The target is a bacterial J domain-containing protein.

Target sequence: MYKWFTGIKTIEELRQRYRELLKKYHPDNEGGSIEITQEINAEYDRLFDVLSKEQHKDEETPKYDYQAENDAFKAVLNTIISYNMEIELIGNWIWCFDGFAYKDRLKELGFKFAPKKKAWTWHFGDYVRYSKGEITLDEIRQKYGSKKVGSKSKQYAIS

Starting binder sequence: SIEESGFTDDDVVYLYELVLQYSTEKTPEGQIAFLRDAFDDYDDDEVRIIYFASRAAYRRRYQ

All structures and binding effects described here are computed, not measured.

Q: In the binder's second helix, F34 rests against the target's F100 and K103. Is F34→M predicted to improve binding, or is it a liability?

A: It's a liability, and F34 stays. The variant cannot be placed reliably on the target, so its contacts are unknown. A flexible methionine may be a poor substitute for the rigid aromatic ring.

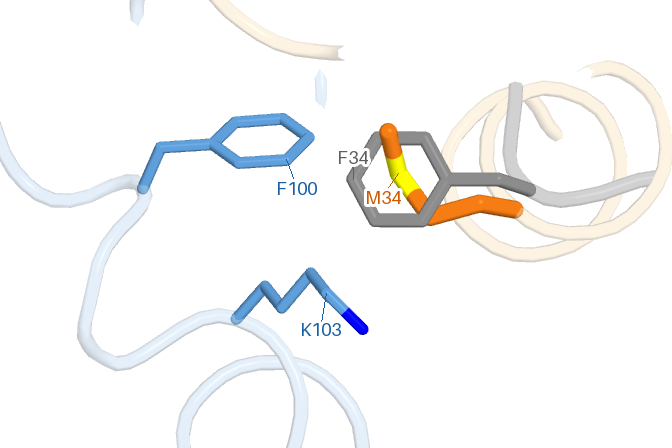
F34→M beside target F100 and K103, with the old side chain gray, the new one orange and target residues blue. Here and below, any dashes link polar atoms that lie close in one sampled model; the description keeps to bonds found in a majority of the models.

Q: Binder loop residue S5 makes a backbone hydrogen bond to target K116. True or false: the S5→L variant and the starting design are predicted to bind about equally?

A: False; the variant is predicted to bind far better and becomes the working design. Leucine makes the same backbone bond, so the contacts don't explain the gain.

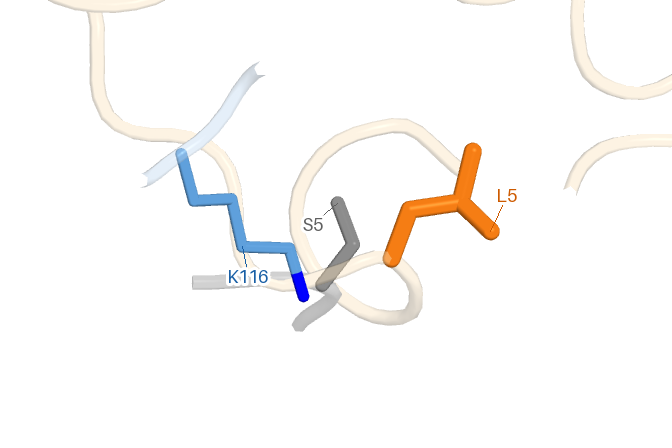
S5→L beside target K116.

Q: L18, in the binder's first helix, touches target F100 and F113. Should I expect L18→V to boost binding?

A: No, expect little change, and L18 stays. The shorter valine still reaches target F100 but not F113, suggesting that the latter contact is dispensable at this position.

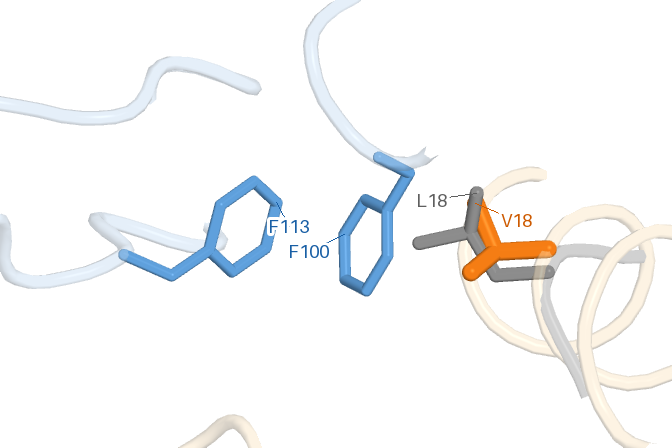
L18→V with target F100 and F113.

Q: Binder V12, in the first helix, has no stable target contact, while loop residue F39 touches target F113 and P115, and its neighbor D40 touches target K112. How does V12→L + F39→M + D40→E change predicted binding?

A: It boosts it greatly, and all three mutations enter the working design. L12 still has no stable contact, M39 keeps only target P115, and E40 lies against target K107, forming a salt bridge. Binder D41 also gains a salt bridge to target K112, and binder Y14 reaches target F113. Better pairing of acids with lysines is a plausible reason, though no single mutation can be credited.

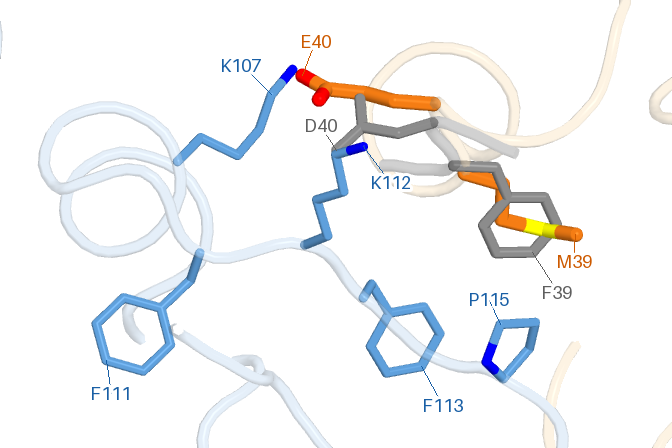
D40→E + F39→M with target K107, F111, K112, F113 and P115.

Q: A38, in the binder's second helix, sits against target F100. Can you tell me whether A38→L damages the interface?

A: Yes, predicted binding suffers, so alanine stays. Leucine reaches target F100, F113 and W120, but binder E40 and Y42 lose their packing against target K107 and P115, respectively. The extra bulk may displace the adjoining loop.

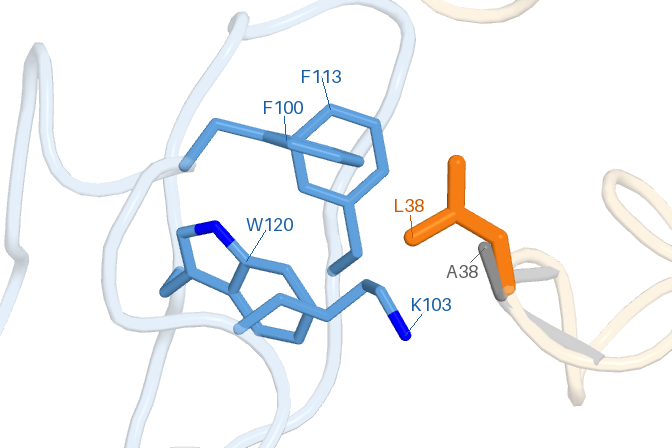
A38→L among target F100, K103, F113 and W120, with the old binder laid onto the new pose.

Q: Binder L5 hydrogen-bonds to target K116, F7 in the same loop touches target P115 and K116, and first-helix Y14 touches target F113 and K118. Is L5→K + F7→Y + Y14→D a predicted improvement or a liability?

A: A serious liability, and the working design stands. K5 only grazes target K116, while Y7 keeps the old ring's contacts. D14 forms a salt bridge with target K118, but binder D11 loses its own. Giving up an aromatic ring merely to exchange salt bridges may contribute to the decline.

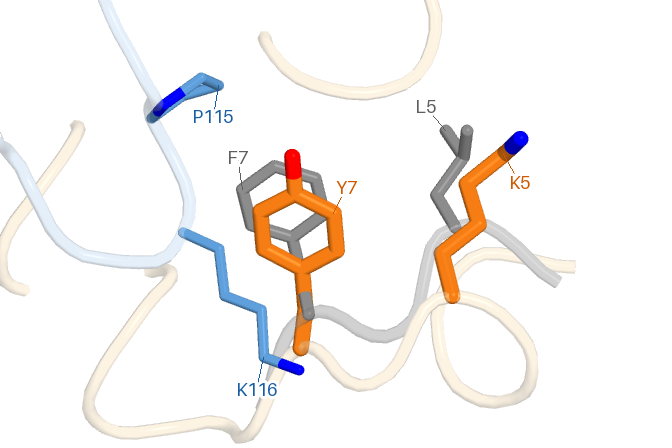
F7→Y + L5→K near target P115 and K116, with the old binder laid onto the new pose.

Q: Binder L5, A38 and E40 engage target K116, F100 and K107, respectively. True or false: L5→F + A38→L + E40→V leaves predicted binding about equal to the working design's?

A: False; it is far worse, and the variant is dropped. F5 keeps the backbone bond and L38 again adds target F113 and W120. V40 touches target K112 but cannot form a salt bridge. Binder D11 and D37 lose their bridges to target K118 and K103, and binder L15 leaves target P115. Crowding and lost charge pairs may both contribute.

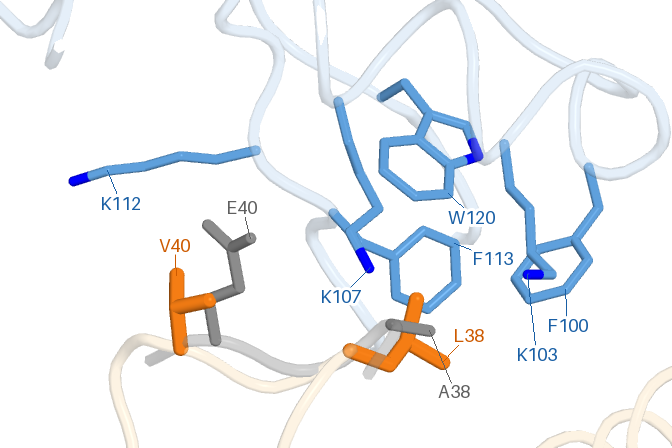
A38→L + E40→V with target F100, K103, K107, K112, F113 and W120.

Q: The binder's terminal S1 has no stable contact, A38 touches target F100, and M39 touches target P115. Should I expect a boost from S1→Q + A38→L + M39→F?

A: No, expect a steep decline; none of the three is kept. Q1 remains unengaged, while L38 and F39 both reach target F113. Binder Y14 loses that contact, and binder D37 loses its bridge to target K103, although binder E40 gains one to target K112. Two enlarged neighbors probably overfill this patch.

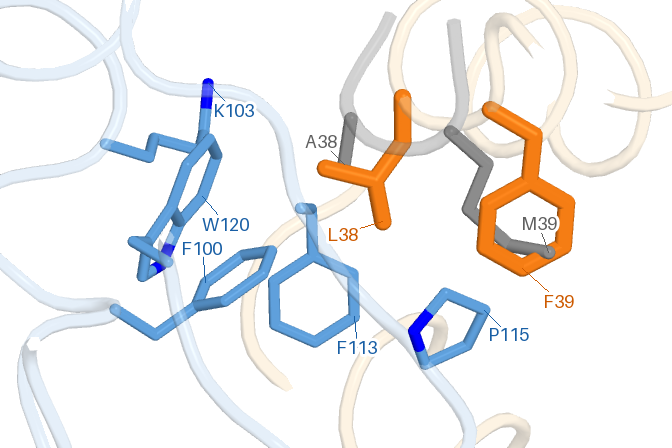
A38→L + M39→F with target F100, K103, F113, P115 and W120.

Q: Binder L5 hydrogen-bonds to target K116, which its loop neighbor G6 just brushes, and first-helix L15 rests on target P115. Briefly, what does L5→S + G6→A + L15→Y do to predicted binding?

A: It erodes it sharply, and the variant is set aside. S5 has no stable contact, and A6 still just brushes target K116. Y15 touches target F113 and P115 and hydrogen-bonds to the proline's backbone, but binder Y14 and L18 lose target F113. Undoing the favorable S5→L probably accounts for some of the loss.

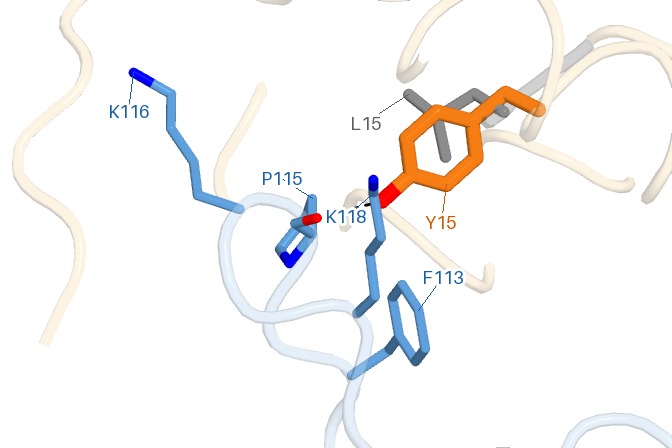
L15→Y with target F113, P115, K116 and K118.

Q: D45, in the binder's third helix, makes no lasting contact with the target. Would D45→E damage the interface?

A: No, predicted binding holds, and the working design keeps D45. Glutamate also makes no lasting contact and has the same charge, which likely explains the neutral result.

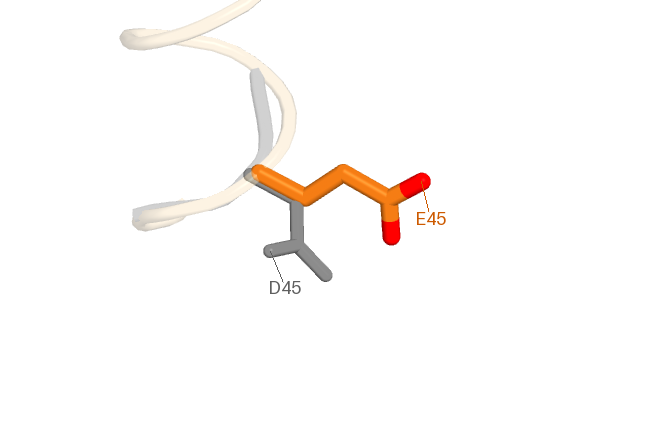
D45→E, with no target residue close enough to draw.

Q: Binder L5 hydrogen-bonds to target K116, E40 pairs with target K107, and third-helix R55 has no stable contact. Is L5→A + E40→P + R55→K expected to help binding or hurt it?

A: It is expected to hurt badly and is not kept. A5 retains the backbone bond, but neither P40 nor K55 engages the target. Binder D41 loses its bridge to target K112, and binder Y42 leaves target P115. Proline removes a charge and may distort this loop, though losing L5 could also matter.

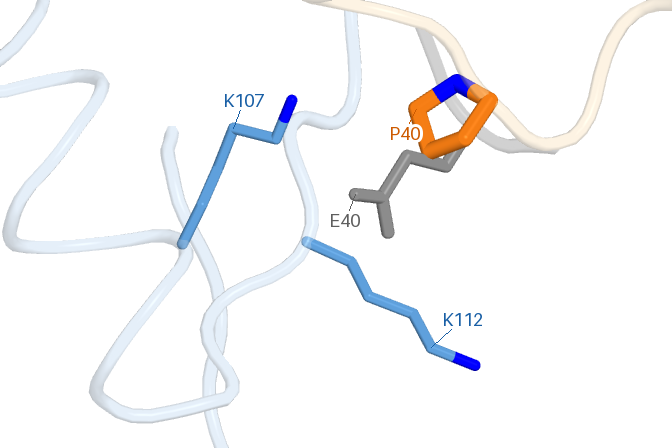
E40→P with target K107 and K112.

Q: Q21, in the binder's first helix, has no consistent target partner. True or false: the Q21→R variant and the working design are predicted to bind about equally?

A: True, and Q21 stays. Arginine finds no partner either, which may be why little changes, although binder E40 loses its packing against target K107.

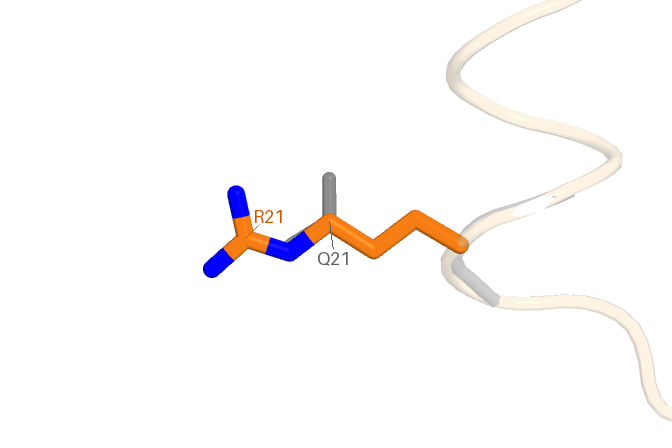
Q21→R, with the old binder laid onto the new pose and no target residue close enough to draw.

Q: Binder G6 grazes target K116, L15 touches target P115, and first-helix Y22 lies against target F100 and A101. Should I expect G6→W + L15→Y + Y22→I to strengthen binding?

A: No, expect a large decline; the working design stands. No dependable model of the complex emerges. Replacing a flexible glycine, enlarging position 15 or removing the ring at 22 could each spoil the fit.

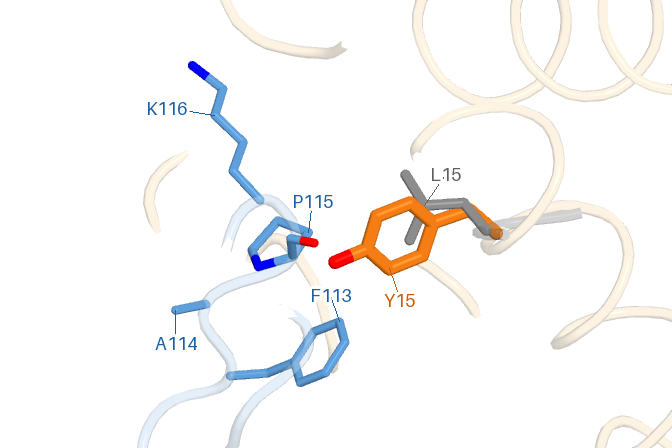
L15→Y near target F113, A114, P115 and K116, with the variant laid onto the earlier design's pose.

Q: Binder F7 touches target P115 and K116, Y14 touches target F113 and K118, and L15 also meets target P115. How does F7→Y + Y14→W + L15→H change predicted binding?

A: It weakens it greatly, and the variant is dropped. Its position on the target is too uncertain to read contacts from. One possibility is that two more polar side chains suit the target's nonpolar proline ring poorly.

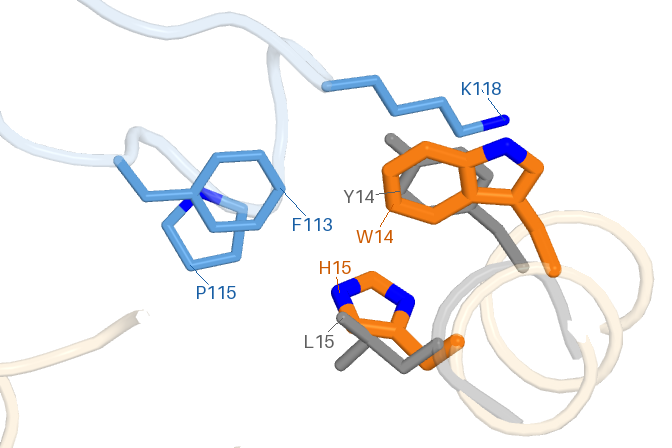
Y14→W + L15→H with target F113, P115 and K118.

Q: Binder L15 leans on target P115. Can you tell me whether L15→F harms the interface?

A: No, binding is predicted to hold, though L15 stays. Phenylalanine keeps the proline contact, suggesting room for a larger hydrophobic group. Binder D11 gains packing against target K118, while binder Y14 and L18 lose target F113 and binder E40 loses its packing against target K107.

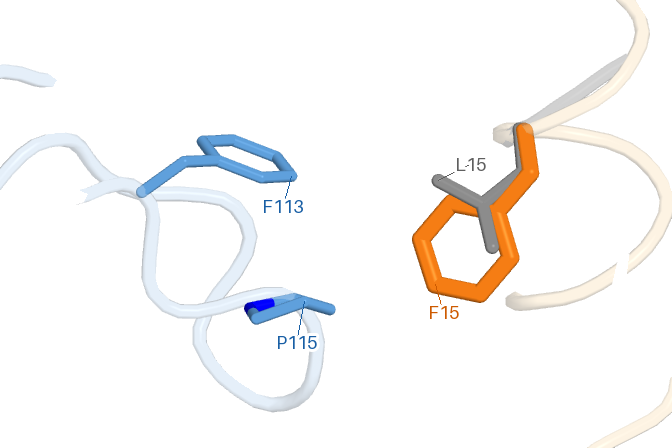
L15→F near target F113 and P115, with the old binder laid onto the new pose.

Q: Binder L5 holds target K116 through a backbone hydrogen bond. Does L5→F improve predicted binding, or is it a liability?

A: Neither; it's about neutral, and L5 stays. The backbone bond persists, and either large hydrophobic side chain appears to serve.

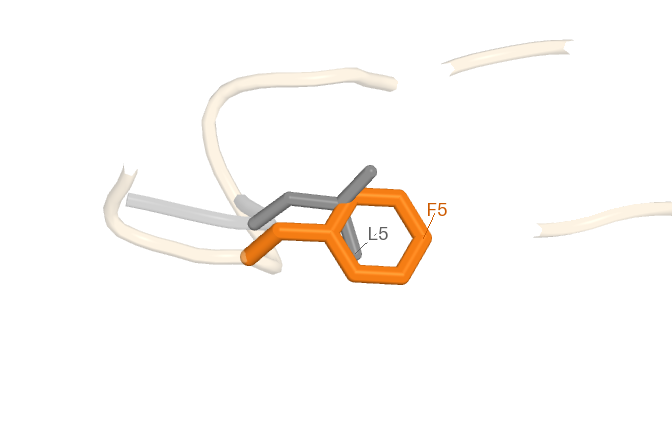
L5→F, with no target residue close enough to draw.

The best design overall carries S5→L + V12→L + F39→M + D40→E. It is predicted to bind far better than the start, with a confidently modelled interface.

Final sequence: SIEELGFTDDDLVYLYELVLQYSTEKTPEGQIAFLRDAMEDYDDDEVRIIYFASRAAYRRRYQ

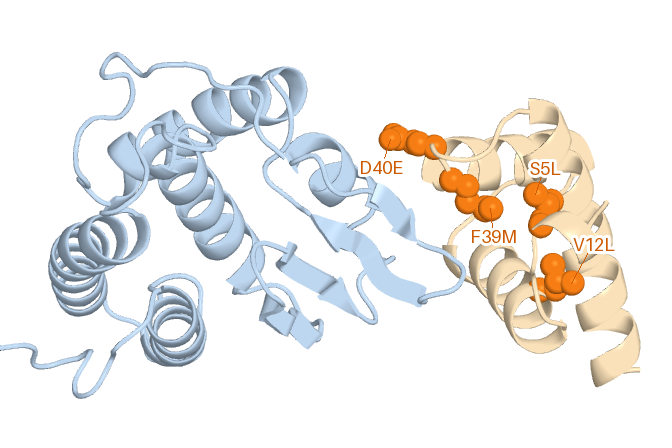
The final complex, with the target pale blue, the binder pale orange and side chains that differ from the start as orange spheres.

The predictions favor a binder that covers the target's F100, F113 and P115 with hydrophobic and aromatic side chains. Binder L18, Y22, F34 and A38 gather around target F100, binder Y14 and L18 meet target F113, and binder F7, L15, M39 and Y42 surround target P115. Phenylalanine is preferred to methionine at binder position 34, and a small alanine to leucine at 38. Position 5 does best with leucine or phenylalanine, while 15 tolerates phenylalanine and 18 tolerates valine.

Around this patch, the predictions favor acidic side chains facing the target's lysines: binder D11 with K118, D37 with K103 and K107, E40 with K107, and D41 with K112. They disfavor extra bulk at binder position 38, even when it adds contacts. Removing the acid at 40 or putting a more polar residue at 15 also looks best avoided, although those mutations appear only in combination with others.